Reshaping a minibinder against Cas2

The surface covered by this binder consists largely of beta strands and their neighbouring loops, with a mixture of hydrophobic and charged side chains. It belongs to the CRISPR-associated endoribonuclease Cas2 from a Thermoprotei archaeon, and the binder was a 91-residue miniprotein.

The target sequence was: MSELKVIVVFDVPVECDWLRTEIRELLKDYGGIFLQYSVYELDLPEKILDRLLEKLEQKLKKCGGRIDVVKPCSRCLKKILVVDTTRL

The starting design was: MSAEEWSKVYLILARHLARKGVPDSREITPVRASSLEEVALELHRRYGVLRLVQIPLSDGYIYAMHVRLRDGRERDPSIFVSYRDIERAAQ

A model of the two together, with the target as the first chain:
């Protein structure tokens, strides 16, 4: 049983800040690793990931928004670039 | 990417922030940018972007941003930008 490594990026409306918190906590419950605000890395069996995505979809129905789930190759994971403007 | 492409990425991201209602983005003008750092710096100066993440995919990139507004509220806009979107961007 292999695990899938994916990056989850979510974007919810500003008036639904409470939903951002709910999504963050759900991702953490499934072992999500913080990469940046609203960007998490997950490493889960496919069936568990599917269940998580269903839960995320239900949360989005509360206020809207979008979630992108991408499976970069291992080389692409090393090419993720982060710029922190407070440390430039 | 070339400086022309980075400058186009800046425009795409600035337009996206404007559509998301980030203040002070009513007039979007070209900037010179030759790197992701320079794009992020300009977005920081004009829109309060604190972090910019570029996630490469086979046909483009996802750009994810963390933004702090002047009133202290935070937003996390993101957008997929294809290679063709960058090639065709104009102002």
């Amino acid at each position: 049983m292999s695990e899938l490594k994916v990056i989850v990026v979510f974007d919810v409306p500003v008036e639904c800040d409470w939903l951002r918190t709910e999504i963050r906590e759900l991702l953490k419950d499934y072992g999500g690793i913080f990469l940046q605000y609203s960007v998490y890395e997950l490493d889960l069996p496919e069936k568990i990931l599917d269940r998580l995505l269903e839960k995320l979809e239900q949360k989005l129905k509360k206020c809207g928004g979008r979630i992108d789930v991408v499976k970069p190759c291992s080389r692409c994971l090393k090419k993720i670039l982060v710029v922190d403007t407070t440390r430039l | 990417m070339s400086a022309e492409e980075w400058s186009k990425v800046y425009l795409i991201l600035a337009r996206h922030l404007a559509r998301k209602g980030v203040p002070d983005s009513r007039e979007i003008t070209p900037v010179r940018a030759s790197s992701l750092e320079e794009v992020a710096l300009e977005l920081h100066r004009r829109y309060g972007v604190l972090r910019l993440v570029q996630i490469p995919l086979s046909d483009g990139y996802i750009y994810a941003m963390h933004v702090r507004l002047r009133d202290g509220r935070e937003r996390d806009p993101s957008i997929f930008v294809s290679y063709r979107d960058i090639e065709r961007a104009a102002q």

Nothing was measured at the bench: the structures were predicted, and changes in binding were judged by scoring those predictions. A script chose the substitutions, and each mutant was compared with its parent, the best design up to that point.

At the outset, the binder's first strand ran alongside the target's C-terminal segment, with binder residues 50, 52 and 54 making backbone hydrogen bonds to target Thr85, Val83 and Leu81. The binder's second helix lay over the same segment, while its later strands reached toward target Asp11 and Arg20.

The first mutant was Ser78Tyr, in the binder's fourth strand, where the serine had a backbone hydrogen bond with target Asp11. The modelled interface improved greatly, and this became the parent. The tyrosine packed against target Val9, Phe10, Asp11, Arg66 and Asp68 and hydrogen bonded to Asp68, including its backbone. A broad ring with a polar tip probably suits this partly hydrophobic, partly charged patch, although binder Lys20 lost its salt bridge to target Asp11.

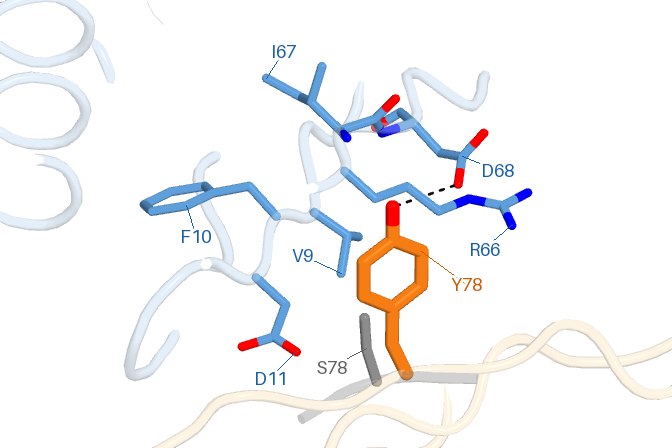
Ser78Tyr beside target Val9, Phe10, Asp11, Arg66 and Asp68, with the old side chain gray, the new one orange and target residues blue. Here and below, any dashes link polar atoms that lie close in one sampled model; a bond that most other predictions lack is treated as absent in the text.

Met65Ala shortened a side chain in the binder's second strand that had no persistent contact with the target. The mutant was far inferior by the score and was dropped. Alanine only grazed target Gln36, while binder Ile55 shifted off target Ile80 and binder His44 lost its hydrogen bond to target Thr85. The methionine may have been supporting the binder's own structure.

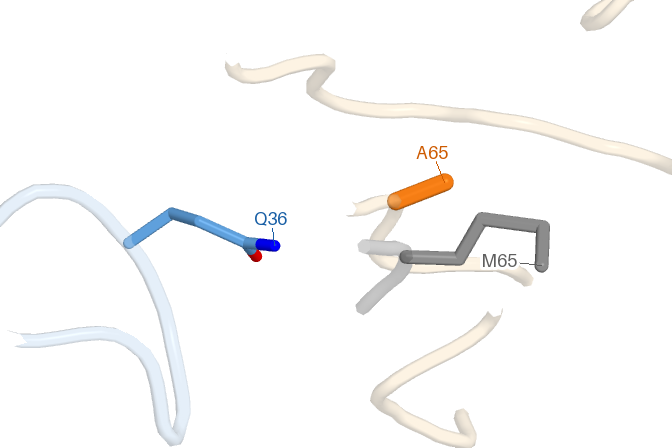
Met65Ala near target Gln36.

In the binder's first strand, Arg51Ser replaced an arginine that packed on target Gln36, Tyr37 and Asp84 and formed a salt bridge with Asp84. The modelled interface improved, and the serine was carried forward. It made only glancing contacts, so the gain is not evident from what it touched. Perhaps a long, flexible side chain cost more to accommodate here than its salt bridge repaid.

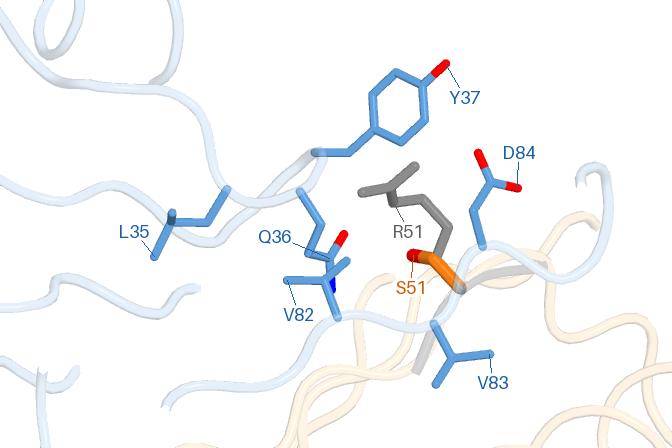
Arg51Ser among target Gln36, Tyr37, Val83 and Asp84.

Met65Ala was then made in the new parent, where the methionine just brushed target Gln36. The modelled interface deteriorated sharply, and methionine stayed. Alanine brushed the same residue, but binder Arg75 lost its hydrogen bond to the backbone of target Val12, and binder Asp76 its salt bridge to target Arg24. Such remote losses again suggested an indirect effect.

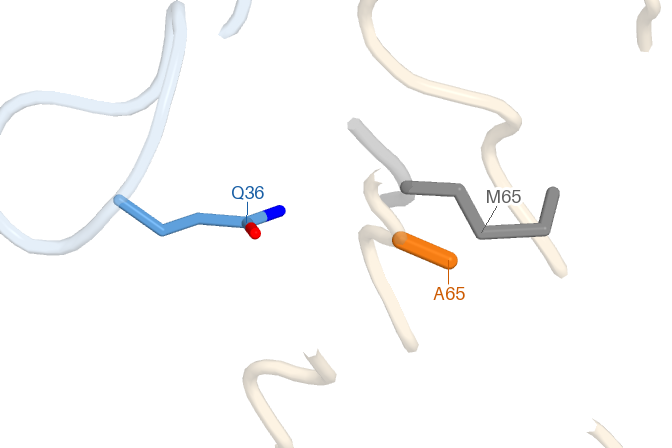
Met65Ala in the Ser51 background, with target Gln36.

Pro77Lys altered the binder loop before Tyr78, at a proline that scarcely reached target Asp11. By the score, this mutant was much inferior. Lysine formed no salt bridge with that aspartate, and neighbouring binder Arg75 and Asp76 lost polar contacts with it. Proline restricts the backbone, so it probably held the loop in a shape that presented those neighbours.

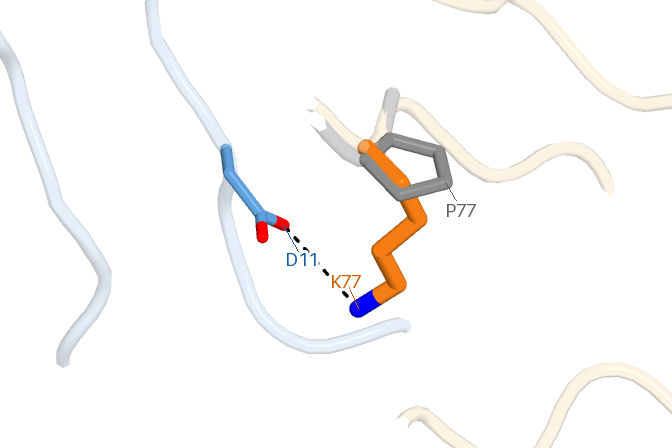
Pro77Lys next to target Asp11.

Glu37Arg reversed a charge in the binder's second helix, where the glutamate packed on target Val83 and Leu88. The score was essentially unchanged, and the parent was retained. Arginine made only faint contact with either residue. With hydrophobic partners and no salt bridge at stake, the sign of the charge apparently mattered little.

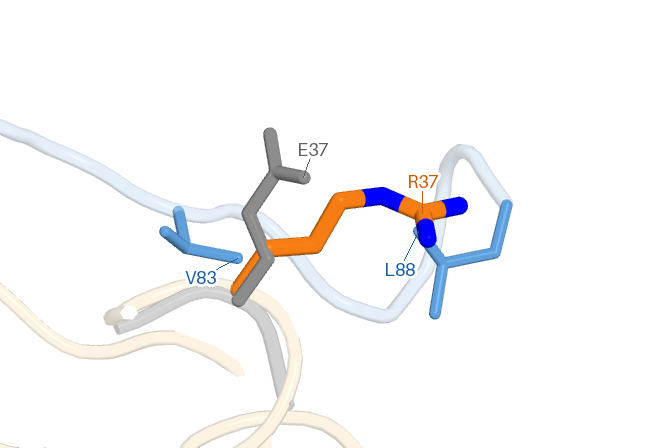
Glu37Arg beside target Val83 and Leu88.

Next came Leu52Trp, at a first-strand binder residue paired through its backbone with target Val83. The modelled interface held level, so leucine remained. Tryptophan kept the pairing and added packing on Val83, but binder Leu36, Glu37 and Ala40 all lost theirs. The large ring seems merely to have taken over from the helix.

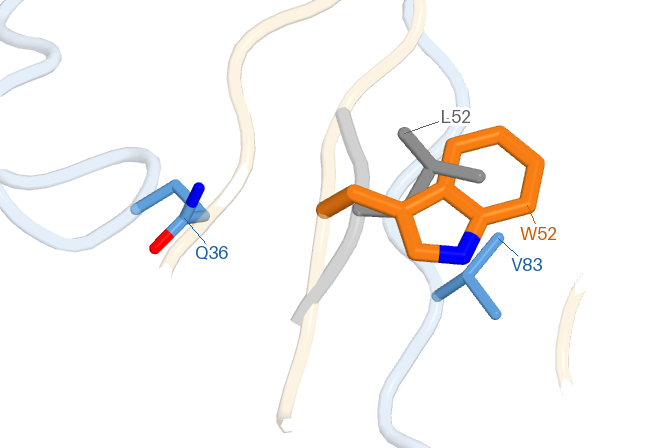
Leu52Trp with target Gln36 and Val83.

His66Arg changed a second-strand binder residue that rested on target Tyr37. It proved neither superior nor inferior by the score and was not kept. Arginine rested on the same tyrosine, plausibly because both side chains offer a flat group to an aromatic ring.

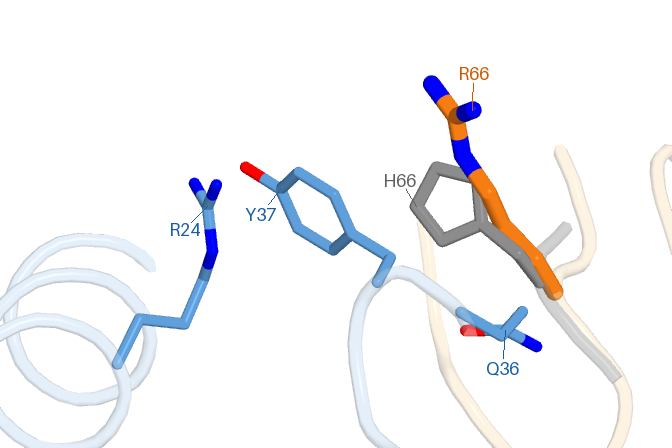
His66Arg with target Arg24, Gln36 and Tyr37.

In the binder's first strand, Pro56Val replaced a proline nestled against target Cys76, Lys79 and Ile80. The modelled interface deteriorated, and proline stayed. Valine retained only the Lys79 contact, suggesting that the compact ring fitted this spot in a way a branched hydrophobic group did not.

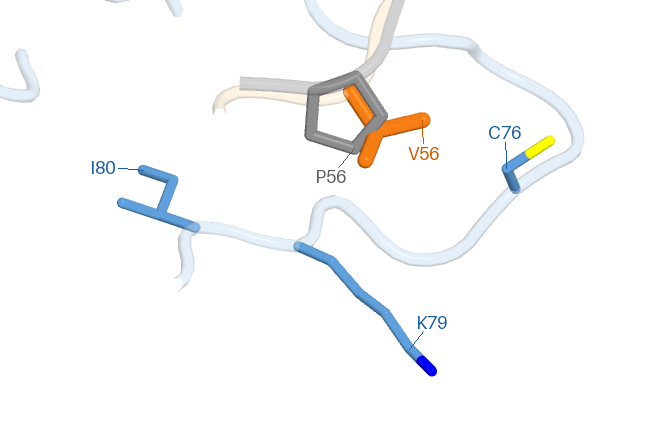
Pro56Val against target Cys76, Lys79 and Ile80.

Tyr78Ser restored the binder's original residue, removing the ring that lay across target Val9, Phe10, Asp11, Arg66 and Asp68. The result was far inferior by the score. Serine came only lightly against Val9 and Asp68. Although it too has a hydroxyl, it was evidently too short to cover the patch or reproduce the hydrogen bonds.

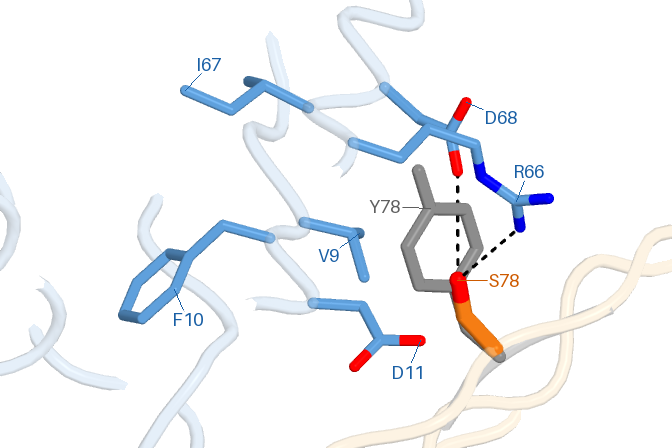
Tyr78Ser over target Val9, Phe10, Asp11, Arg66 and Asp68.

Glu37Arg/Met65Gln/Tyr78Ser changed the binder's glutamate on target Val83 and Leu88, its methionine near target Gln36, and its tyrosine on the patch around target Asp68. The modelled interface deteriorated heavily, and the parent stood. Arginine packed on Leu88, glutamine skimmed Gln36 and target Ser38, and serine made a backbone hydrogen bond to target Asp11. Losing the tyrosine could suffice to explain this, given its effect alone, so the glutamine could not be judged.

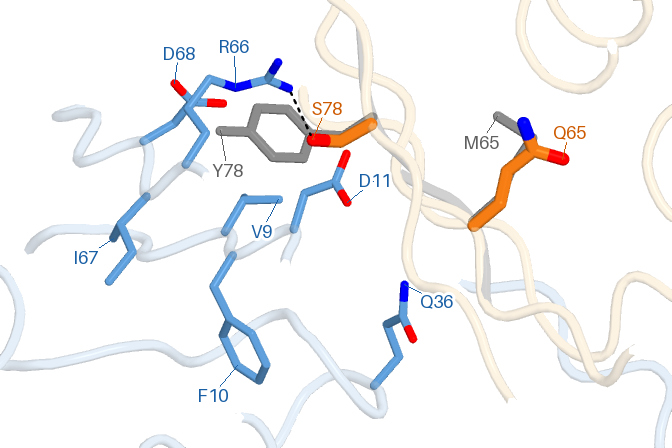
Tyr78Ser and Met65Gln with target Val9, Asp11, Gln36, Arg66 and Asp68.

Val53Ile/His66Arg/Tyr78Ala combined substitutions at the binder's first-strand valine, which packed on target Gln36 and Val82, the histidine on target Tyr37, and the same tyrosine. This mutant was greatly inferior by the score and was discarded. The prediction gave no reliable placement for the binder, so contacts could not be read. Removal of the ring was the likeliest cause, but the combination did not isolate it.

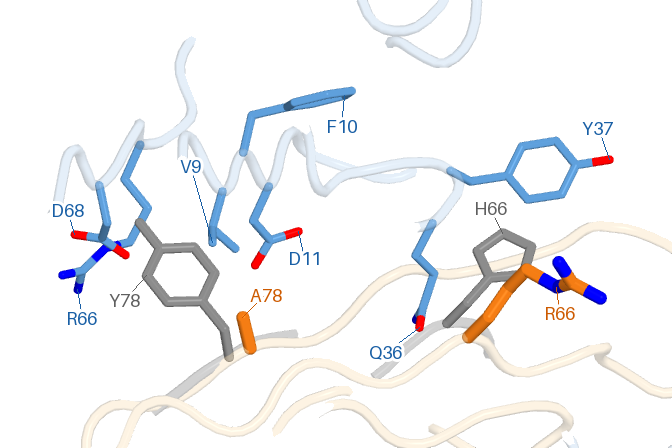
Tyr78Ala and His66Arg with target Val9, Asp11, Tyr37, Arg66 and Asp68.

Arg73Glu reversed a charge in the binder's third strand, where the arginine packed on target Val14. The modelled interface deteriorated, leaving the parent in place. Glutamate still packed on Val14, but binder Arg75 lost its bonds to target Asp11 and Val12. Added negative charge may be unwelcome near the target's acidic Asp11 and Glu15.

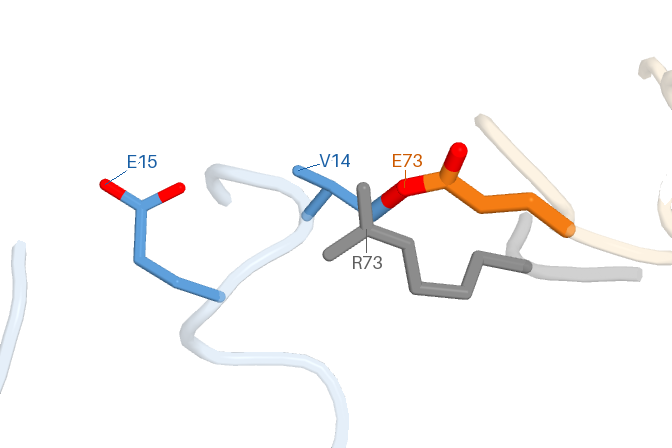
Arg73Glu beside target Val14 and Glu15.

Back in the binder's second helix, Leu41Arg replaced a leucine lying on target Leu88. The score hardly moved, and the substitution was not adopted. Arginine also lay on Leu88, presumably using the hydrocarbon portion of its side chain in place of leucine's.

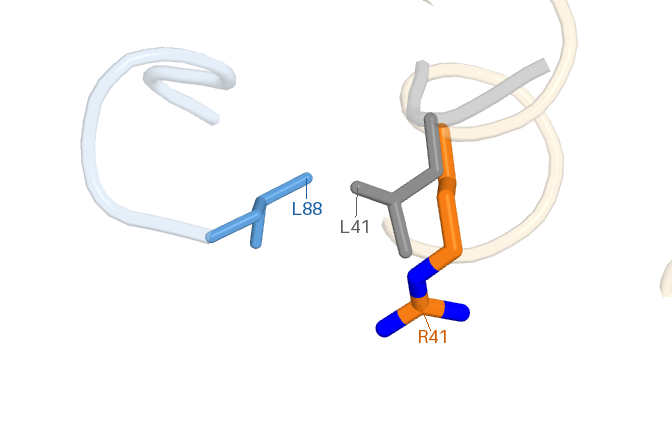
Leu41Arg against target Leu88.

Glu37Arg/Val53Ile/Met65Thr altered the binder residues that packed on target Val83 and Leu88, packed on target Gln36 and Val82, and brushed Gln36, respectively. The mutant was superior by the score and became the parent. Isoleucine kept valine's contacts and added target Leu35, Val39 and Ile80, while arginine and threonine had little contact with the target. Binder Ser51 now packed on Gln36 and hydrogen bonded to it.

Fuller hydrophobic packing at position 53 is an attractive explanation, and Glu37Arg had been neutral alone, but neither of the other substitutions was tested singly. Methionine was clearly dispensable at position 65 in this combination; threonine, which favors strands, may provide support that alanine could not.

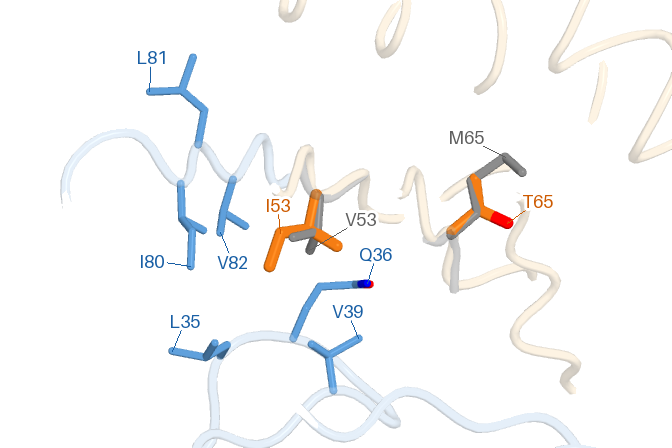
Val53Ile and Met65Thr with target Leu35, Gln36, Val39, Ile80 and Val82.

Tyr78Val replaced the binder's tyrosine, still spread over target Val9, Phe10, Asp11, Arg66 and Asp68, with a small hydrophobic residue. The modelled interface deteriorated steeply, and tyrosine was retained. Valine packed on Val9 alone and had no side-chain group for hydrogen bonding to Asp68. Hydrophobicity without reach was apparently insufficient.

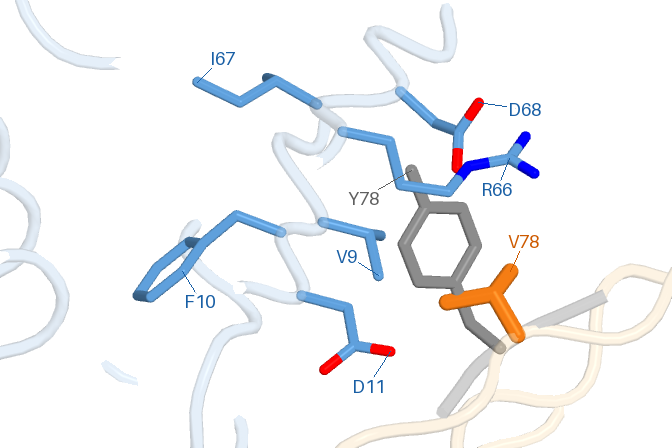
Tyr78Val over target Val9, Phe10, Asp11, Arg66 and Asp68.

Ile62Val trimmed a second-strand binder residue that packed on target Val70. Mutant and parent were about equal by the score, so isoleucine stayed. Valine only skirted target Val9 and Val70, implying that this contact contributed little.

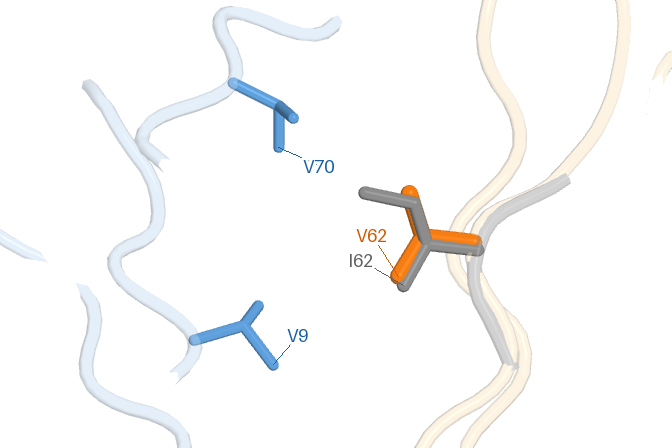
Ile62Val near target Val9 and Val70.

The best design overall was therefore Glu37Arg/Arg51Ser/Val53Ile/Met65Thr/Tyr78 relative to the start, the tyrosine coming from Ser78Tyr. Its interface was confidently predicted and far superior by the score to the starting one.

Its sequence was: MSAEEWSKVYLILARHLARKGVPDSREITPVRASSLREVALELHRRYGVLSLIQIPLSDGYIYATHVRLRDGRERDPYIFVSYRDIERAAQ

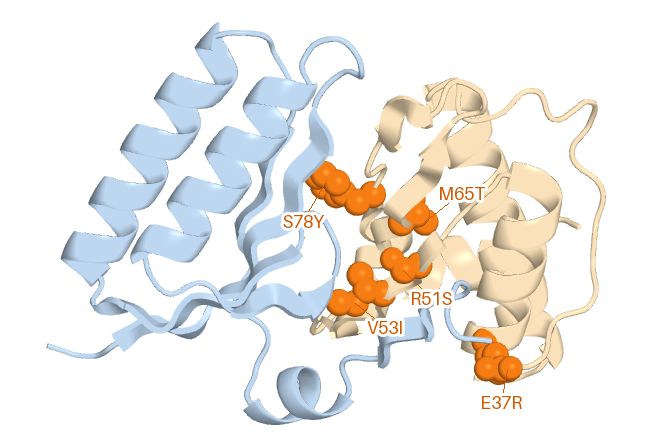
The final complex, with the target pale blue, the binder pale orange and side chains that differ from the start as orange spheres.

For this target, the predictions favor a binder strand paired with target Leu81, Val83 and Thr85, together with a tyrosine at binder position 78 that covers the patch from target Val9 to Asp68 and hydrogen bonds to Asp68. Along the paired strand, they favor serine over arginine at 51 and proline at 56, against target Cys76, Lys79 and Ile80. Isoleucine at 53, reaching target Leu35, Val39, Ile80 and Val82, was favored as part of a combination that included threonine at 65.

They also favor keeping binder Pro77 and Arg73, which appear to support the contacts of binder Arg75 and Asp76 around target Asp11. Binder positions 37, 41, 52, 62 and 66 tolerated the substitutions tried. The changes to avoid, on these predictions, are a small residue at 78, alanine at 65, lysine at 77, valine at 56 and glutamate at 73.